# A nanobody against the strands of a DUF2141 domain

A phenylalanine marked the middle of the site, on a strand whose side chains and backbone both lay within reach of the nanobody. The target was a DUF2141 domain-containing protein from Flavobacteriales. Every structure and change in binding described here was computed, and none was measured.

Target sequence: MKKIISFFTFLFCSLVFAQTQPKEFTLNIENLKGVDGFLKIDIYRNVENYTRGINAYKSFYIRVEDKEKYQLSIKDFPNNYYAIKVFLDTNHNKVLDKTWIGIRKEPYAFSGNTKPYFREPTFEEAKILIDDSNREITMKLK

Starting nanobody: EVQLVESGGGLVQAGGSLRLSCVASGITVEDANLAWYRQPPGNERDWVATIYEEDTQYADSVKGRFTVSRDNAKNTLYLQMNSLEPEDTATYYCWDNQNDIWGQGTLVTVSS

Predicted structure:
Amino acid sequence: MKKIISFFTFLFCSLVFAQTQPKEFTLNIENLKGVDGFLKIDIYRNVENYTRGINAYKSFYIRVEDKEKYQLSIKDFPNNYYAIKVFLDTNHNKVLDKTWIGIRKEPYAFSGNTKPYFREPTFEEAKILIDDSNREITMKLK
Amino acid sequence: EVQLVESGGGLVQAGGSLRLSCVASGITVEDANLAWYRQPPGNERDWVATIYEEDTQYADSVKGRFTVSRDNAKNTLYLQMNSLEPEDTATYYCWDNQNDIWGQGTLVTVSS
Repeated sequence: MKKIISFFTFLFCSLVFAQTQPKEFTLNIENLKGVDGFLKIDIYRNVENYTRGINAYKSFYIRVEDKEKYQLSIKDFPNNYYAIKVFLDTNHNKVLDKTWIGIRKEPYAFSGNTKPYFREPTFEEAKILIDDSNREITMKLK
Repeated sequence: EVQLVESGGGLVQAGGSLRLSCVASGITVEDANLAWYRQPPGNERDWVATIYEEDTQYADSVKGRFTVSRDNAKNTLYLQMNSLEPEDTATYYCWDNQNDIWGQGTLVTVSS
């Protein structure tokens, strides 16, 4: 009886530990061309926030210098559909430029396969699925 | 409601040290994407340092002199400033990148 109780307690602790492991998402940004600046990354989960450019699910503003690529790892990233906007802010005098349109001659990328010529992609066009089998995405700046 | 409150600024002689604090509420500092900025008198805000998880970054002007860190139990971000120079004179702000929230700032004055 004592051995059975110890076995169940050990198994329960192992299950609890496994359930707390973070689901990691990896985003690779390429074609930085060694340009110095801040990499602005905004990740959205809904059409309204994506369209308005506000209340991103995750937002990053990362210094990059003399790099061709950057890898961002995000812990505790749930399975869902997301849309991702990325641009390289090369205006070193502006600390917080939240509007990507204000930096239109700077490199940028959107998630998804649709690349509209005269507008930003819609949320549906930029939308990608991140799940247990697809947790690494590569985006190339243009 | 996310709020950030900076403290620890003051008057210090060149070569001295200060530690700034940024106490957060409405977010958890432990894995937050946080930064220090400073605004010299009559100038725009300049980036100083960023911390996200275990990664830290520093502006060239402060590398080797400034260190960003956290105390998760106090939900507080720190900026340790050593070997202070008159050019470090500024109002220092902490910034929550995720929510785009700034603190009210703390003034650091470095005298020669």

Numbering is sequential along each chain, not by an antibody scheme. At the start, the binder's Tyr52 and Asn97 both rested against that phenylalanine, Phe60. Each variant was built on the baseline, the best design up to that point, and compared with it.

## CDR2 beside Phe60

Tyr52His, in CDR2, gave a poorer predicted binder. The pose shifted, and the histidine left the target's Phe60 to pack against Ile62 and hydrogen-bond to Tyr70. The binder's Glu53 lost its packing and salt bridge with target Lys75, while its Asn97 gained a hydrogen bond to target Lys40. The smaller, more polar ring may have covered Phe60 less well. Tyr52 was kept.

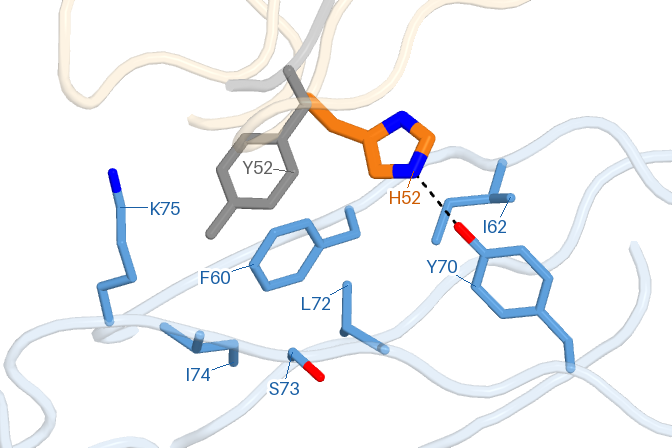
Tyr52His near Phe60, Ile62 and Tyr70, with the old side chain gray, the new one orange and target residues blue. Dashes in these pictures mark polar contacts in a single prediction; the description keeps to bonds found in a majority of the models.

## CDR3 and CDR1 along the central strand

The CDR3 pair Asn97Phe and Gln98Pro produced a far poorer predicted binder. Asn97 had touched the target's Phe60, and Gln98 had lain against Lys58 while hydrogen-bonding to the backbone of Ala56, Tyr57 and Ser59. The variant could not be placed reliably. Proline cannot donate hydrogen bonds, but the two edits could not be judged separately here.

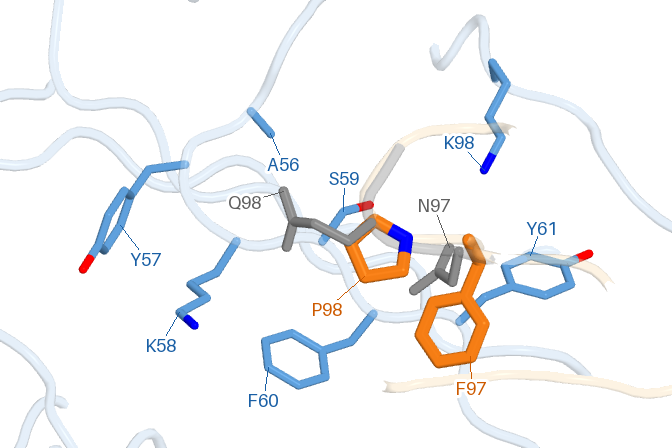
Asn97Phe and Gln98Pro laid onto the baseline pose, beside target residues Ala56 to Tyr61.

With Asn33Gly in CDR1 and Trp95Phe in CDR3, the nanobody was a much poorer predicted binder, and its position became uncertain. Glycine removed a side chain at a position that had bonded to the backbone of target Ser59, and phenylalanine shrank the ring that had met target Tyr61. Either change could have been responsible.

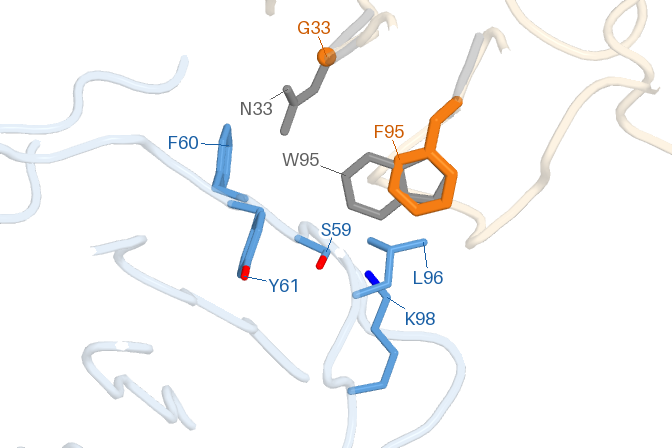
Asn33Gly and Trp95Phe superimposed on the baseline pose, near target Ser59, Phe60 and Tyr61.

Asn97Phe alone also made a far poorer predicted binder, with no dependable pose. A ring beside the target's Phe60 could in principle stack on it, but this one may have been too bulky or may have removed a useful amide. The edit was damaging even without the neighboring proline.

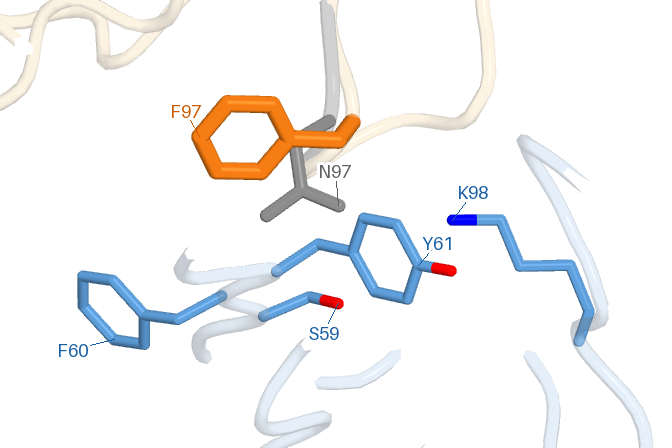
Asn97Phe laid onto the baseline pose, next to target Ser59, Phe60 and Tyr61.

Asn97Thr was a much poorer predicted binder as well. No trustworthy arrangement replaced the asparagine's contact with target Phe60. Since threonine is small and polar, bulk could not account for both results, and the shape and hydrogen bonding of the amide seemed more likely to matter. The starting design remained the baseline.

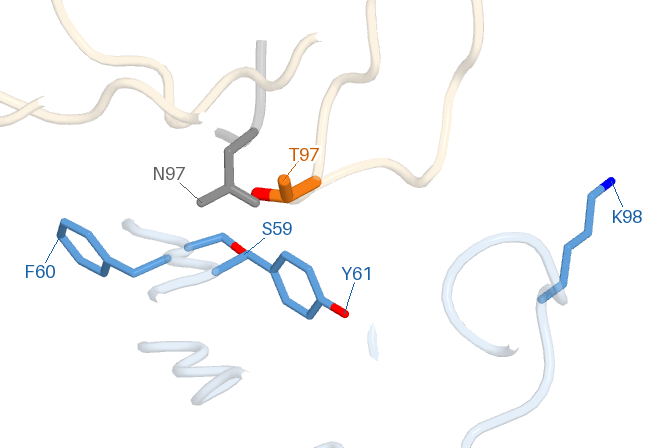
Asn97Thr with target Ser59, Phe60 and Tyr61.

## Backbone contacts at the ends of the strand

Gln57Tyr, in CDR2, yielded a far poorer predicted binder. The glutamine had packed against the target's Arg63 and hydrogen-bonded to its backbone, whereas the tyrosine variant found no clear placement. Tyrosine often pairs well with arginine, but its rigid ring probably could not reproduce the backbone bond.

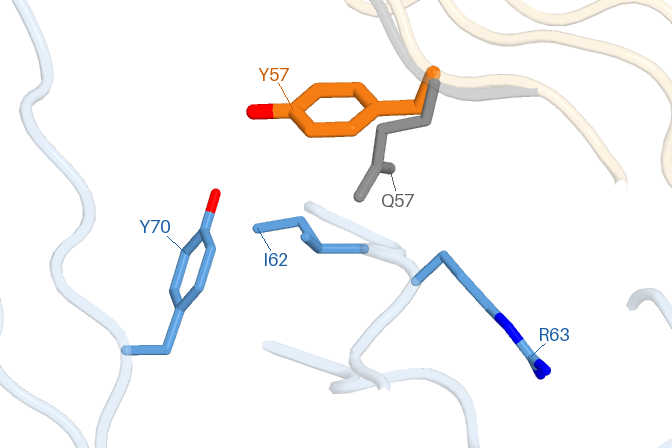
Gln57Tyr superimposed on the baseline pose, near target Ile62, Arg63 and Tyr70.

Combining Gln98Phe with Asp100Asn in CDR3 resulted in a much poorer predicted binder whose pose was unresolved. Asp100 had made no lasting contact, while Gln98 had bonded to the target backbone from Ala56 to Ser59. The lost amide was the likelier cause, although the charge change was never tested alone.

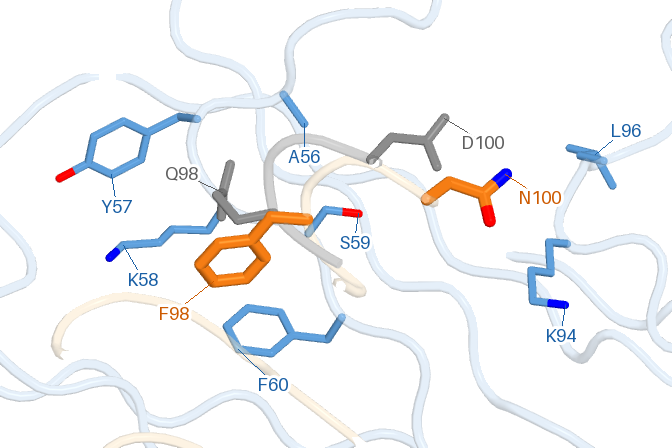
Gln98Phe and Asp100Asn with target residues Ala56 to Phe60.

Gln98Tyr on its own was a far poorer predicted binder and could not be positioned with confidence. Its hydroxyl can form hydrogen bonds, but on the end of a large ring it was presumably a poor substitute for an amide that both donates and accepts them along the target backbone.

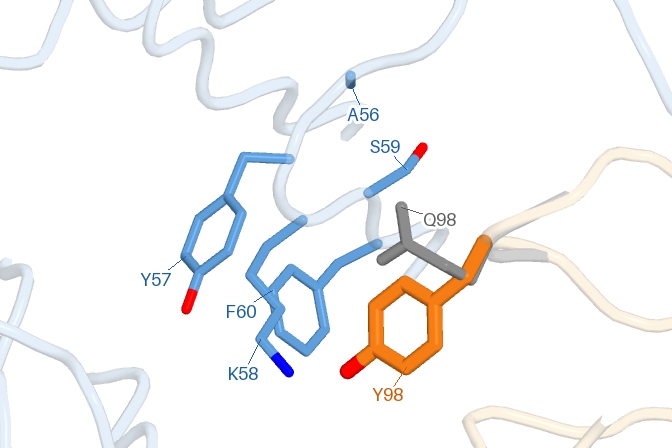
Gln98Tyr laid onto the baseline pose, beside target Ala56, Tyr57, Lys58 and Ser59.

A much poorer predicted binder also came from Gln98Met, again without a reliable pose. Methionine has roughly the length and flexibility of glutamine but lacks its amide. This pointed to the bonds with the target backbone, more than size, as the requirement at position 98. None of these edits was carried forward.

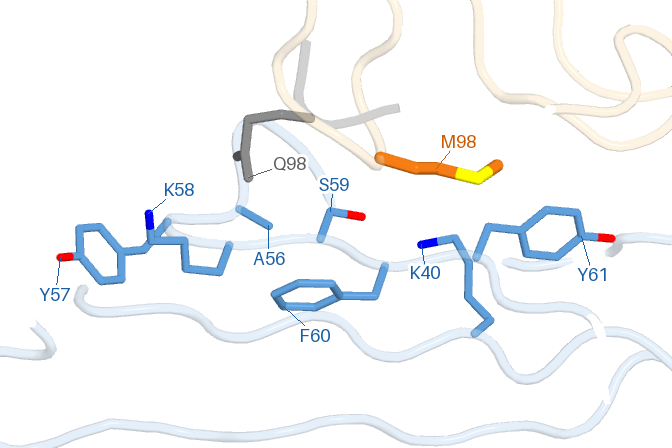
Gln98Met with target residues Ala56 to Tyr61.

## The CDR1 rim and the flanking glutamines

Glu30Asp, in CDR1, gave a better predicted binder and became the baseline. Neither side chain touched the target consistently, so direct contacts did not explain the gain. Elsewhere, the binder's Tyr52 added packing on target Ile62 and a hydrogen bond to Tyr70. Its Glu53 gave up target Lys75, salt bridge included, and packed against Ile74. The shorter acid may have acted indirectly through the shape of the loops.

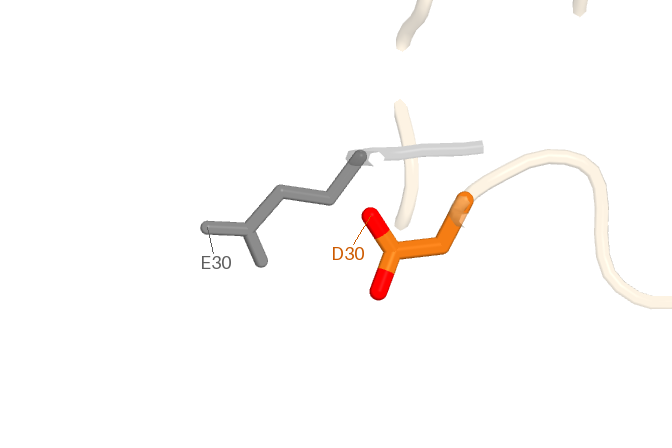
Glu30Asp, with no target residue close enough to be drawn.

On this baseline, Gln57Asn made a far poorer predicted binder, and the complex was no longer well defined. The edit kept the amide but shortened the side chain by one carbon. Together with the tyrosine result, this suggested that meeting the backbone of target Arg63 took both the right group and the right reach.

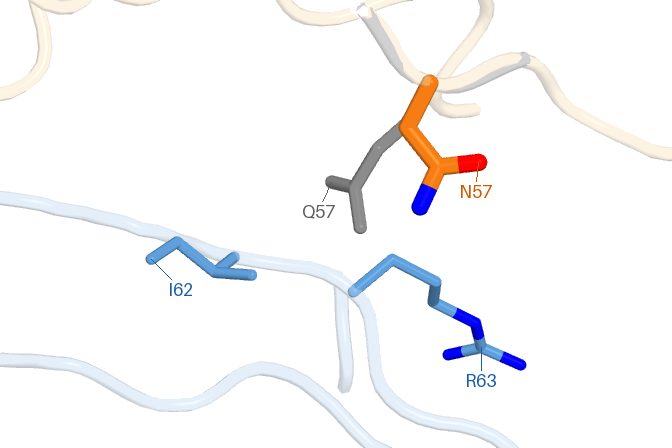
Gln57Asn superimposed on the baseline pose, near target Ile62 and Arg63.

Gln98Ile was a much poorer predicted binder, with no convincing placement. In this baseline the glutamine bonded to the backbone of target Ala56 and Tyr57 and packed against Lys58. A branched hydrocarbon side chain could supply packing but no hydrogen bonds, consistent with the earlier results at this position.

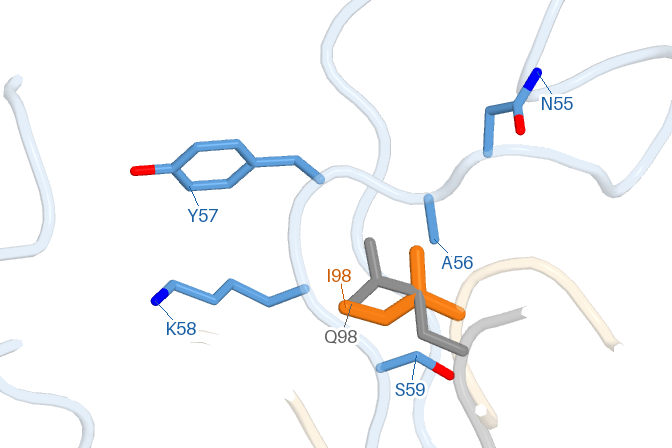
Gln98Ile with target residues Asn55 to Ser59.

## CDR2 and CDR3 across the sheet

Thr50Val, in CDR2, produced a far poorer predicted binder. The threonine had only grazed the target's Tyr61, whereas the valine packed against Phe38, and the binder's Trp47 picked up target His92. However, the binder's Asn33 lost target Phe60, and its Tyr52 lost Ile62 and Tyr70. Replacing a hydroxyl with a methyl apparently drew the binder toward Phe38 at the expense of more useful contacts.

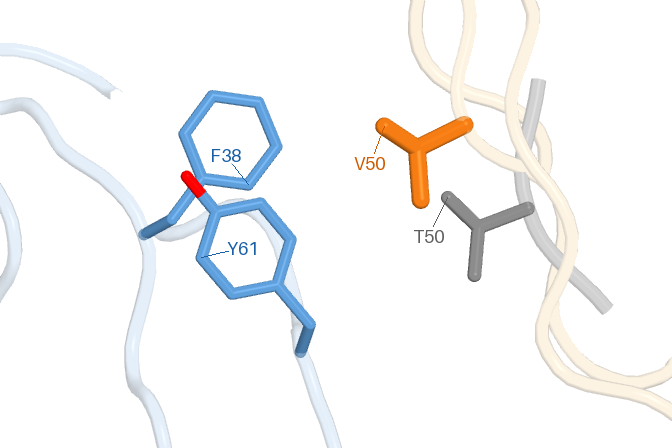
Thr50Val with target Phe38 and Tyr61.

The CDR2 pair Glu54Asp and Gln57Leu left a much poorer predicted binder of uncertain orientation. Glu54 had rested against target Lys75, and Gln57 against Arg63. Leucine cannot form a side-chain hydrogen bond, which fitted the earlier sensitivity of position 57, but a contribution from the shortened acid could not be excluded.

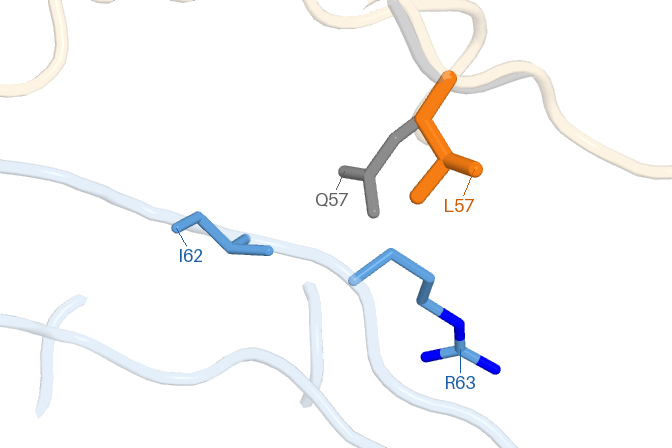
Gln57Leu laid onto the baseline pose, near target Ile62 and Arg63.

Gln98Met, now on the Asp30 baseline, was again a far poorer predicted binder. This time a pose was obtained, with methionine lying against target Lys58 and Ser59. The backbone bonds to Ala56 and Tyr57 were gone, and the binder's Glu54 had lost target Lys75. Packing alone appeared unable to replace the amide.

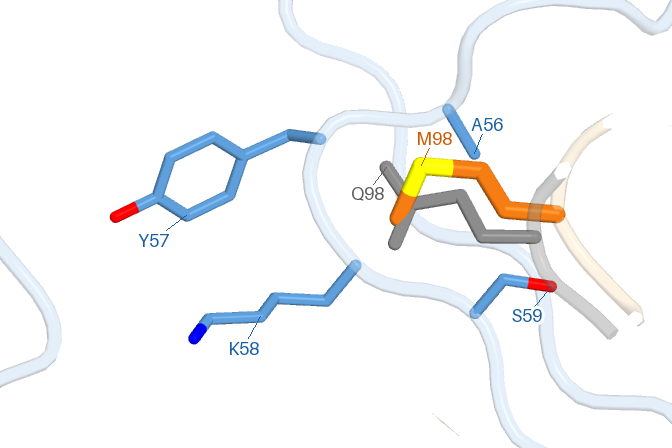
Gln98Met with target Ala56, Tyr57, Lys58 and Ser59.

## CDR2 toward Lys75 and CDR1 on the strand

Tyr52His together with Glu53Asp gave a much poorer predicted binder that could not be located reliably on the target. Tyr52 had covered the target's Phe60, Ile62 and Leu72 and bonded to Tyr70. Glu53 had formed a salt bridge with target Lys58 and touched Phe60 and Ile74. Both side chains became smaller, and only the histidine had been tested alone, on the starting design.

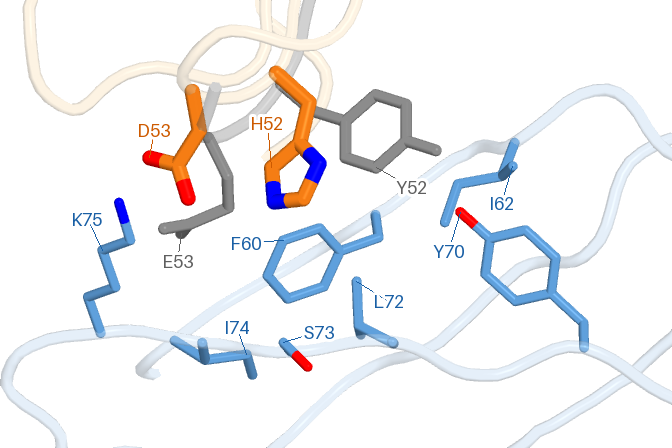
Tyr52His and Glu53Asp near target Phe60, Ile62, Tyr70, Leu72 and Ile74.

Glu53Tyr was a better predicted binder and was adopted as the baseline. The tyrosine packed against target Lys75, giving up the glutamate's contacts with Lys58, Phe60 and Ile74. The binder's Tyr52 left target Ile62, Tyr70 and Leu72 to pack against Lys75 and bond to its backbone. Aromatic rings can lie along a lysine's aliphatic stem, and this arrangement seemed to outweigh the lost salt bridge.

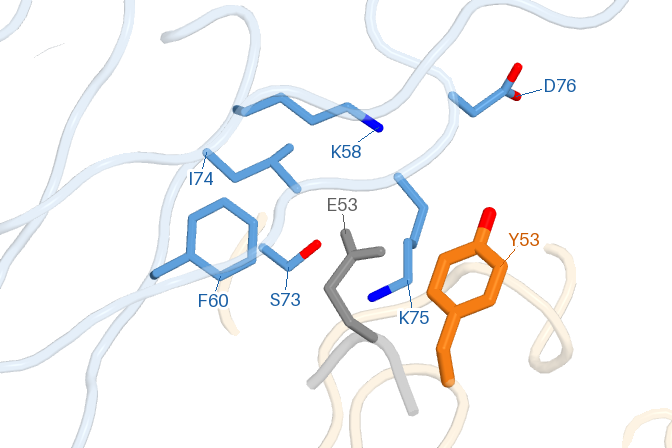
Glu53Tyr with target Lys58, Phe60, Ile74 and Lys75.

Asp31Thr and Asn33Gln, both in CDR1, made a better predicted binder, and both were kept. Position 31 had no persistent target contact before or after. Gln33 preserved the asparagine's packing on target Phe60, but its backbone hydrogen bond went to Tyr61 instead of Ser59. The longer amide may have suited the strand better, although removing the charge at position 31 could also have helped.

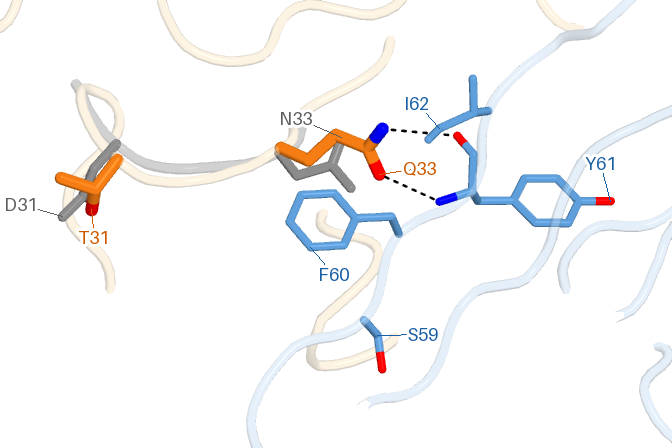
Asp31Thr and Asn33Gln near target Ser59, Phe60, Tyr61 and Ile62.

## The assembled interface

The best design carried Glu30Asp, Asp31Thr, Asn33Gln and Glu53Tyr. It was a far better predicted binder than the starting nanobody, and its interface was modelled with confidence.

Final nanobody: EVQLVESGGGLVQAGGSLRLSCVASGITVDTAQLAWYRQPPGNERDWVATIYYEDTQYADSVKGRFTVSRDNAKNTLYLQMNSLEPEDTATYYCWDNQNDIWGQGTLVTVSS

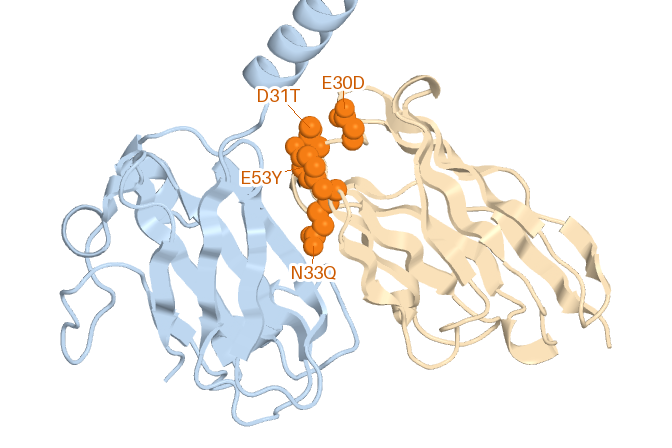
The final complex, with the target pale blue, the binder pale orange and the side chains that differ from the start as orange spheres.

The predictions favored amide side chains at the positions that bonded to the target's backbone. The binder's Gln98 met Ala56 and Ser59, Asn97 met Ser59, Gln33 met Tyr61, and Gln57 met Arg63. Every variant that replaced Gln57, Asn97 or Gln98 was a far poorer predicted binder, whereas position 33 accepted glutamine as part of a pair of edits.

Aromatic packing supported these bonds. The binder's Tyr52 lay against target Phe60 and joined Tyr53 on Lys75. Trp95 met target Tyr61, and the framework's Trp47 met Phe38 and Arg63, although neither tryptophan was tested alone. The binder's Asp60 remained near the like-charged Glu65 of the target, and its effect was untested.

Overall, the predictions favored amides of suitable reach along the strand, tyrosines at positions 52 and 53, threonine over valine at 50, and aspartate over glutamate at 30. They argued against shortening Gln57, putting histidine at 52, or exchanging the backbone-binding amides for hydrophobic or aromatic side chains.